# Substitutions in a nanobody against a RelE/ParE family toxin

The target, a type II toxin-antitoxin system RelE/ParE family toxin from Methanoregula sp.: MDIVGFKTPELQAICESEREANRKLGAPCAKKLRTRLSEIQAAPFATNLPAGNPHELKRERAGEYSLSLVGLVRLTFVPANSPVPTKDGRIDWSKVNKVTIEYIGNYHDY

The starting nanobody: QVQLVESGGGLVQPGRSLRLSCAASGYSVNFNYKAWYRQAPGKQRELVASIFSSGRTSYADSVKGRFTISRDNGKNTVYLQMNSLKPEDTAVYYCNVGAGEYWGQGTQVTVSS

A model of the two together, with the target as the first chain:
Amino acid sequence: MDIVGFKTPELQAICESEREANRKLGAPCAKKLRTRLSEIQAAPFATNLPAGNPHELKRERAGEYSLSLVGLVRLTFVPANSPVPTKDGRIDWSKVNKVTIEYIGNYHDY
Amino acid sequence: QVQLVESGGGLVQPGRSLRLSCAASGYSVNFNYKAWYRQAPGKQRELVASIFSSGRTSYADSVKGRFTISRDNGKNTVYLQMNSLKPEDTAVYYCNVGAGEYWGQGTQVTVSS
């Protein structure tokens, strides 16, 4: 899939700099982040992601797709296809091949 | 419970404009993903426009450059500005939040000379 953007400049820095990822997340989580970003780039569509318990979020975070990093830390992304692929009034993640990185953190505290 | 109420539909001549509104009530959940769908008689419901809380938008090819989705996160409201309306835009327009979780009852838009 194509990573076409980031929600914030801070997320972009974390995703594009090993030093910044290590500083913000710690080395184990930063290593996992690089693995997840590589898996995202290699997968044809969001539903082809091989690891990290890939799934769509619900409620206030509906429209986000989640991957595990370490512990309770998650990486999420949103569709960047134009238009957003849909089936039966829902996002069709099997046709999402362009993404924006949305969030890194522990959303379970919400 | 979340309740969605669409408004702003009506009968208009081709080339005119309408502005649709969708207000959420019941409780103040601010959804990240909001969308407008439409359904013409005998057709499947189609995505028209979507917006994330970041302000990023997406449009169906048939409406690009004519329609604009916007939102007011403080009021949990989403809008659809529809310019240069065509007879092909005739449909019931639905508000959707929660990526398919909650739907309004719809508002009729009819574009006819």
């Amino acid at each position: 899939m194509d990573i076409v953007g980031f929600k914030t400049p801070e997320l972009q820095a974390i995703c594009e700099s090993e030093r910044e990822a290590n500083r913000k997340l710690g080395a184990p989580c930063a290593k996992k982040l690089r693995t997840r970003l590589s898996e995202i780039q290699a997968a044809p569509f969001a539903t082809n992601l091989p690891a990290g318990n890939p799934h769509e979020l619900k409620r206030e975070r509906a429209g986000e797709y989640s991957l595990s990093l370490v512990g309770l830390v998650r990486l999420t992304f949103v569709p960047a296809n134009s238009p957003v692929p849909t089936k039966d009034g829902r996002i069709d993640w099997s046709k999402v091949n362009k993404v924006t990185i949305e969030y890194i953190g522990n959303y379970h505290d919400y | 419970q979340v309740q969605l109420v669409e408004s702003g539909g009506g009968l208009v001549q081709p080339g005119r404009s309408l502005r649709l509104s969708c207000a959420a009530s019941g409780y103040s959940v601010n959804f990240n993903y909001k969308a407008w769908y439409r359904q013409a008689p005998g057709k499947q419901r189609e995505l028209v426009a979507s917006i994330f809380s970041s302000g990023r938008t997406s449009y169906a090819d048939s409406v690009k450059g004519r329609f604009t989705i916007s939102r007011d996160n403080g009021k949990n409201t989403v809008y659809l500005q529809m310019n240069s309306l065509k007879p092909e835009d005739t449909a019931v327009y639905y508000c959707n939040v929660g990526a398919g979780e909650y739907w309004g009852q719809g508002t009729q838009v009819t574009v006819s000379s």

The site comprised the target's Lys7, a loop spanning Arg59 to Glu64, a strand and loop running from Val78 to Ile91, and Glu102 on a strand. Both chains were numbered sequentially, without an antibody numbering scheme. All structures here were computed, so every effect on binding is a prediction rather than a measurement. Each design was made by substituting nanobody residues in the running best and was then compared with it.

## Design 1: arginine 56 to tryptophan

Arg56, in CDR2, only grazed the target's Val78 and Thr100. Tryptophan was expected to enhance affinity and was carried forward. It lay against the target's Pro79, Ala80, Asn81 and Val84, although the nanobody's Val29 lost contact with target Glu60. The broad ring probably covered this partly nonpolar patch better than a flexible, charged chain.

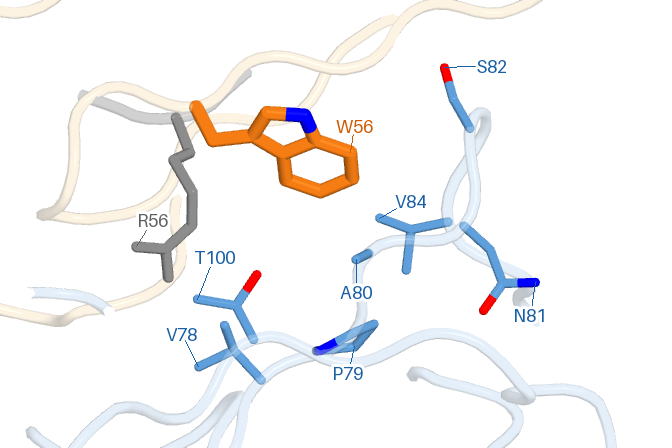
Arginine 56 to tryptophan near Pro79, Ala80, Asn81 and Val84, with the old side chain gray, the new one orange and target residues blue. These views use one predicted model apiece and draw its polar contacts as dashes; some don't hold up in repeat predictions, and the text doesn't count them.

## Design 2: serine 50 to threonine

Ser50, in CDR2, made slight contact with the target's Val84. An expected enhancement of affinity made this design the running best. Threonine packed against that valine, probably gaining nonpolar contact through its extra methyl group. Meanwhile the nanobody's Phe52 lost its contact with the same valine, and Ser58 lost its hydrogen bond to the valine's backbone.

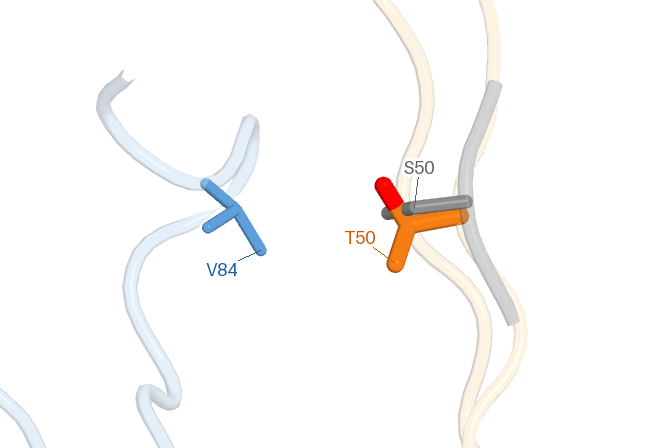
Serine 50 to threonine beside the target's Val84.

## Design 3: serine 28 to glutamate and serine 54 to proline

Ser28, in CDR1, brushed the target's Glu60, while Ser54, in CDR2, rested against its Lys7. The pair was expected to reduce affinity sharply, and no reliable complex emerged. Repulsion between glutamates or a proline-constrained loop could have been responsible.

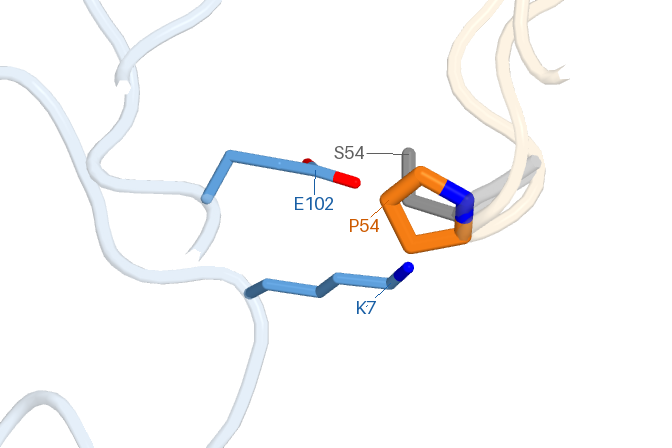
Serine 54 to proline, overlaid on the earlier pose near the target's Lys7 and Glu102.

## Design 4: phenylalanine 52 to lysine and glutamate 101 to lysine

Phe52, in CDR2, contacted the target's Gly63, Val78 and Pro79. Glu101, in CDR3, lay against the target's Lys58 and hydrogen-bonded to its Arg59 backbone. Affinity was expected to fall steeply, with the binding mode left uncertain. Either lysine might have clashed chemically, one with a nonpolar patch and the other with basic neighbors.

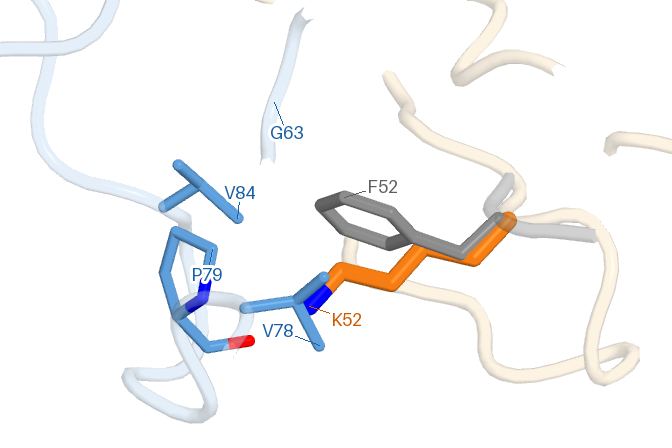
Phenylalanine 52 to lysine, overlaid on the earlier pose near the target's Gly63, Val78 and Pro79.

## Design 5: asparagine 32 to arginine and tryptophan 56 to isoleucine

Asn32, in CDR1, hydrogen-bonded to the target's Glu64 and Glu102 and paired backbone to backbone with its Glu60. Trp56 covered the patch around target Ala80. A large reduction in affinity was expected, and the nanobody could not be placed confidently. Arginine may have been too long despite its complementary charge, or isoleucine too small.

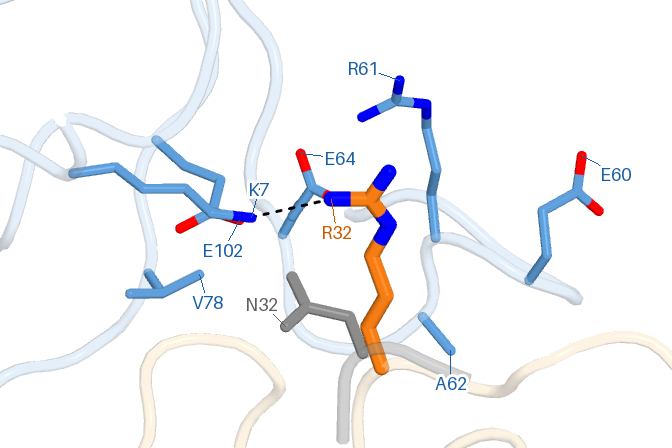
Asparagine 32 to arginine among the target's Glu60, Glu64 and Glu102.

## Design 6: lysine 34 to methionine

Lys34, in CDR1, had no persistent target contact. Methionine was expected to reduce affinity greatly and was not kept. It made no lasting contact either, so the interface offered no explanation.

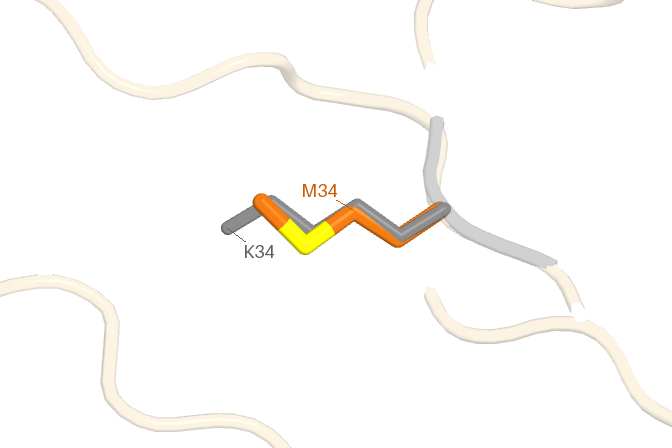
Lysine 34 to methionine, with no target residue close enough to show.

## Design 7: phenylalanine 31 to isoleucine and tyrosine 59 to arginine

Phe31, in CDR1, lay against the target's Arg59 and Glu60. The nanobody's Tyr59, in CDR2, skimmed the target's Ser82 and Pro83. Together the substitutions were expected to reduce affinity substantially. Both new residues only grazed those partners.

Elsewhere, the nanobody's Asn32 lost its backbone bond to target Glu60, and Ala99 left target Ile91. New contacts joined the nanobody's Tyr33, Phe52 and Ser58 to the target's Ala62, Val84 and Ser82, respectively. Losing the ring at 31 may have loosened CDR1, but neither substitution was tested alone.

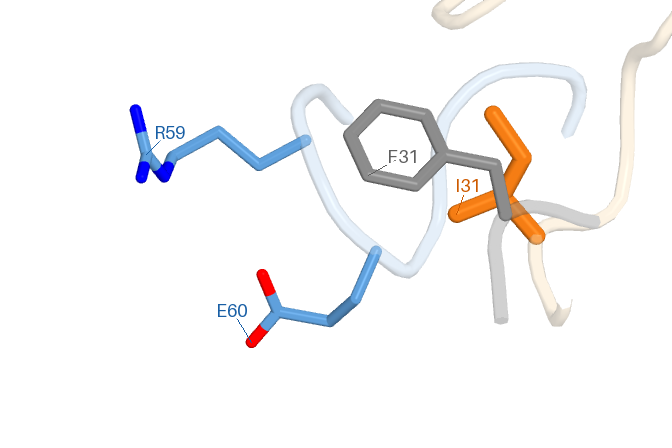
Phenylalanine 31 to isoleucine beside the target's Arg59 and Glu60.

## Design 8: serine 53 to lysine and glycine 100 to arginine

Ser53, in CDR2, hydrogen-bonded to the target's Lys7, and Gly100, in CDR3, sat lightly against its Gly89 and Arg90. Expected affinity dropped sharply, without a dependable pose. Each substitution put a long, positive side chain near a positive target residue, so repulsion or crowding was plausible.

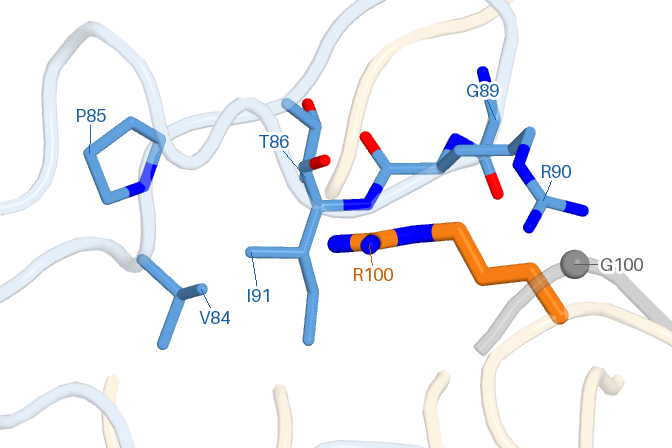
Glycine 100 to arginine, overlaid on the earlier pose near the target's Gly89, Arg90 and Ile91.

## Design 9: tyrosine 33 to leucine

Tyr33, in CDR1, packed against the target's Ile91. Leucine alone was expected to reduce affinity severely and gave no reliable complex. Since leucine is also hydrophobic, tyrosine's reach, flat ring or hydroxyl probably mattered.

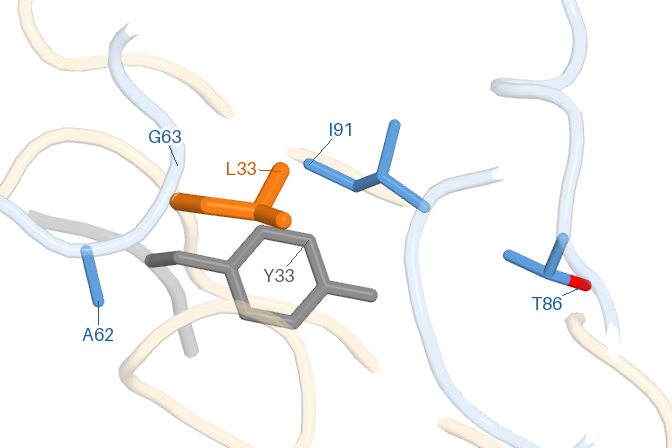
Tyrosine 33 to leucine near the target's Ala62, Gly63 and Ile91.

## Design 10: phenylalanine 52 to leucine

Phe52 spanned the target's Gly63, Val78 and Pro79. With leucine there, a major loss of affinity was expected, and the pose became uncertain. This patch seemed to favor a flat aromatic face over a smaller, branched side chain.

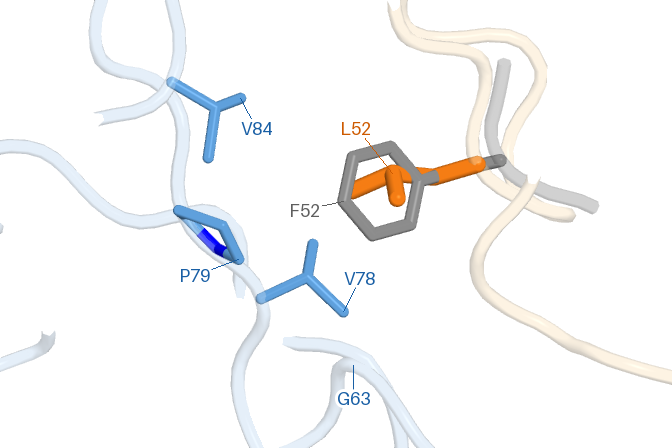
Phenylalanine 52 to leucine beside the target's Gly63, Val78 and Pro79.

## Design 11: phenylalanine 52 to isoleucine and alanine 99 to tyrosine

Phe52 covered the patch around target Val78, and Ala99, in CDR3, touched the target's Ala62 and Ile91. This combination was expected to reduce affinity heavily and yielded no convincing pose. Removing the ring at 52 might have sufficed, as with leucine, though tyrosine could also have crowded position 99.

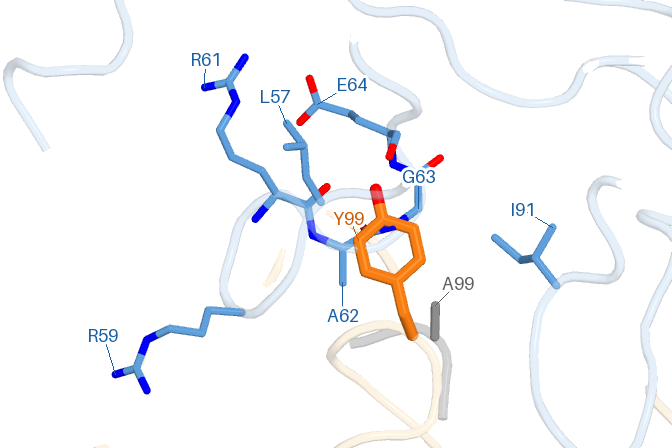
Alanine 99 to tyrosine, overlaid on the earlier pose near the target's Ala62, Gly63 and Ile91.

## Design 12: tyrosine 59 to leucine and glutamate 101 to leucine

The nanobody's Tyr59 lay at the edge of the target's Ser82 and Pro83, while Glu101 engaged the target's Lys58 and Arg59. Much lower affinity was expected, and no binding mode was clear. Like lysine before it, leucine at 101 removed an acid facing basic residues, a possible cause that was never isolated.

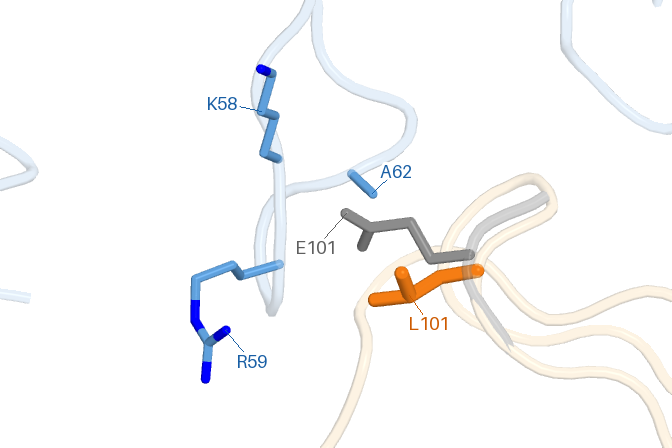
Glutamate 101 to leucine near the target's Lys58, Arg59 and Ala62.

## Design 13: serine 54 to glutamate and glycine 100 to aspartate

Ser54 rested on the target's Lys7, and Gly100 bordered its Gly89 and Arg90. The two acids were expected to reduce affinity markedly, leaving no trustworthy pose. Both offered charges opposite to nearby target residues, so size or backbone shape may have mattered more than charge.

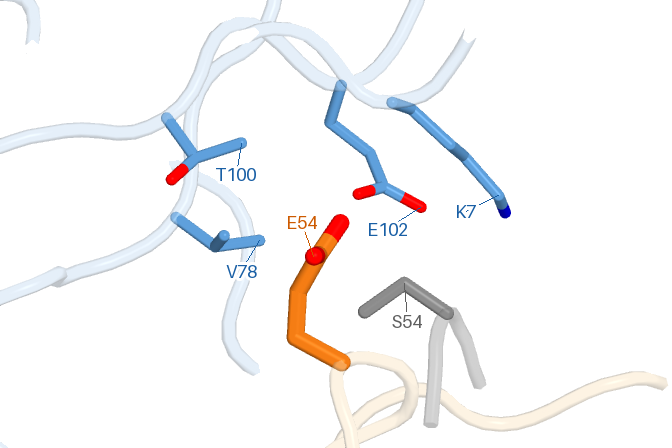
Serine 54 to glutamate near the target's Lys7, Val78 and Glu102.

## Design 14: valine 29 to glycine and lysine 34 to methionine

Neither Val29 nor Lys34, both in CDR1, held a steady target contact at this stage. The pair was expected to enhance affinity and became the running best. The new residues also stayed clear of the target, so contacts did not explain the gain. Methionine alone had fared poorly in design 6, which suggested that glycine made the difference, perhaps by letting the loop relax. Glycine was not tested without methionine.

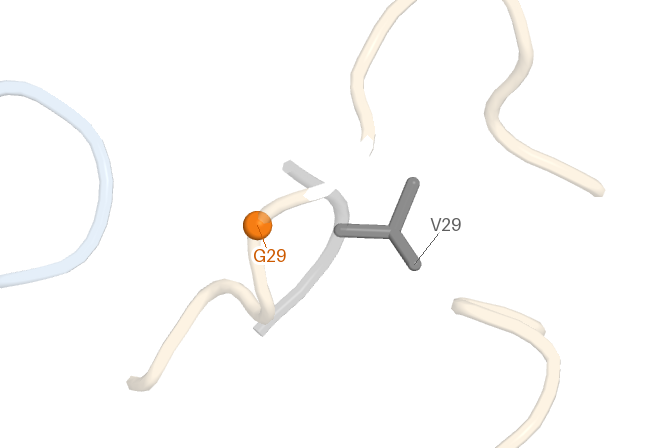
Valine 29 to glycine, with the old nanobody overlaid on the new pose and no target residue close enough to show.

## Design 15: glycine 100 to histidine

Gly100 barely reached the target's Gly89 and Arg90. For histidine, the expectation was a large reduction in affinity. It packed against and hydrogen-bonded to target Arg90, but the neighboring Ala99 lost contact with target Ile91. A side chain here may have distorted CDR3, consistent with the designs containing arginine or aspartate at this position.

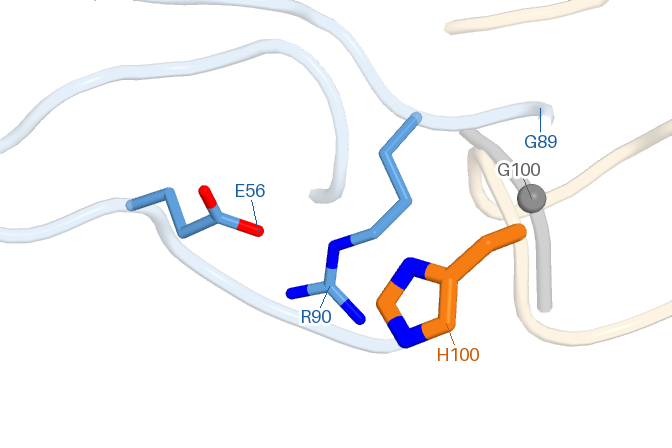
Glycine 100 to histidine near the target's Glu56, Gly89 and Arg90.

## Design 16: tryptophan 56 to histidine

Trp56 now lay against the target's Ala80, Asn81 and Val84. Histidine was expected to reduce affinity and was not kept. It only brushed the target's Pro79 and Ala80, and the nanobody's Phe52 lost contact with target Gly63. The smaller, more polar ring probably covered too little of the patch.

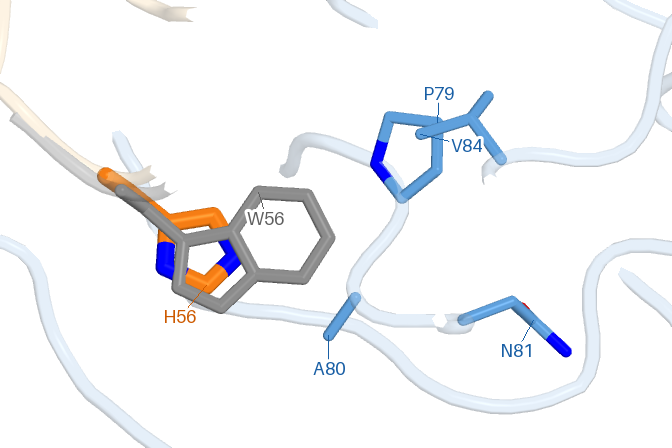
Tryptophan 56 to histidine beside the target's Pro79, Ala80, Asn81 and Val84.

## The final design

Design 14 was the best overall, carrying Gly29, Met34, Thr50 and Trp56. It had a confidently modeled interface and was expected to enhance affinity greatly over the starting nanobody.

Its sequence: QVQLVESGGGLVQPGRSLRLSCAASGYSGNFNYMAWYRQAPGKQRELVATIFSSGWTSYADSVKGRFTISRDNGKNTVYLQMNSLKPEDTAVYYCNVGAGEYWGQGTQVTVSS

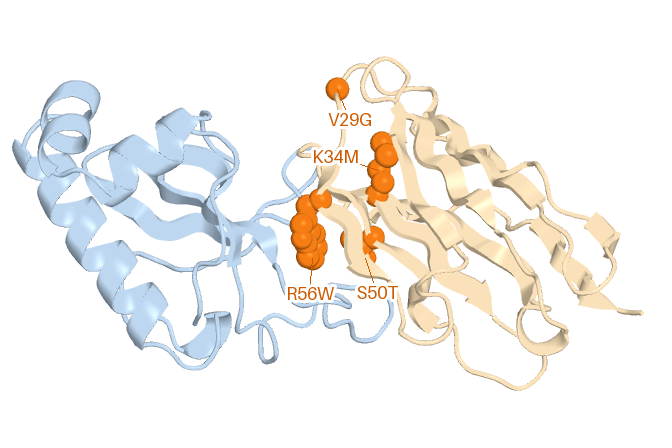
The final complex, with the target pale blue, the nanobody pale orange and side chains that differ from the start as orange spheres.

## What the predictions favored at this site

The predictions favored aromatic side chains at the nanobody's positions 33, 52 and 56: tyrosine against the target's Ile91, phenylalanine across its Gly63, Val78 and Pro79, and tryptophan over its Ala80, Asn81 and Val84. Threonine at 50 added packing against that valine, and the framework's Tyr37, Leu47 and Trp103 rested on the target's stretch from Val84 to Gly89.

Polar contacts came from Asn32 at the target's Glu60, Glu64 and Glu102, Tyr27 at its Glu60, and Ser53 at its Lys7. Keeping Phe31, Asn32, Ser53, Ser54, Ala99 and Glu101 looked prudent, although these were changed only in paired substitutions. Away from the contacts, Met34 was favored only alongside Gly29.

The predictions argued against smaller replacements for the three central aromatics and against adding a side chain at Gly100, where even a new hydrogen bond accompanied lower expected affinity.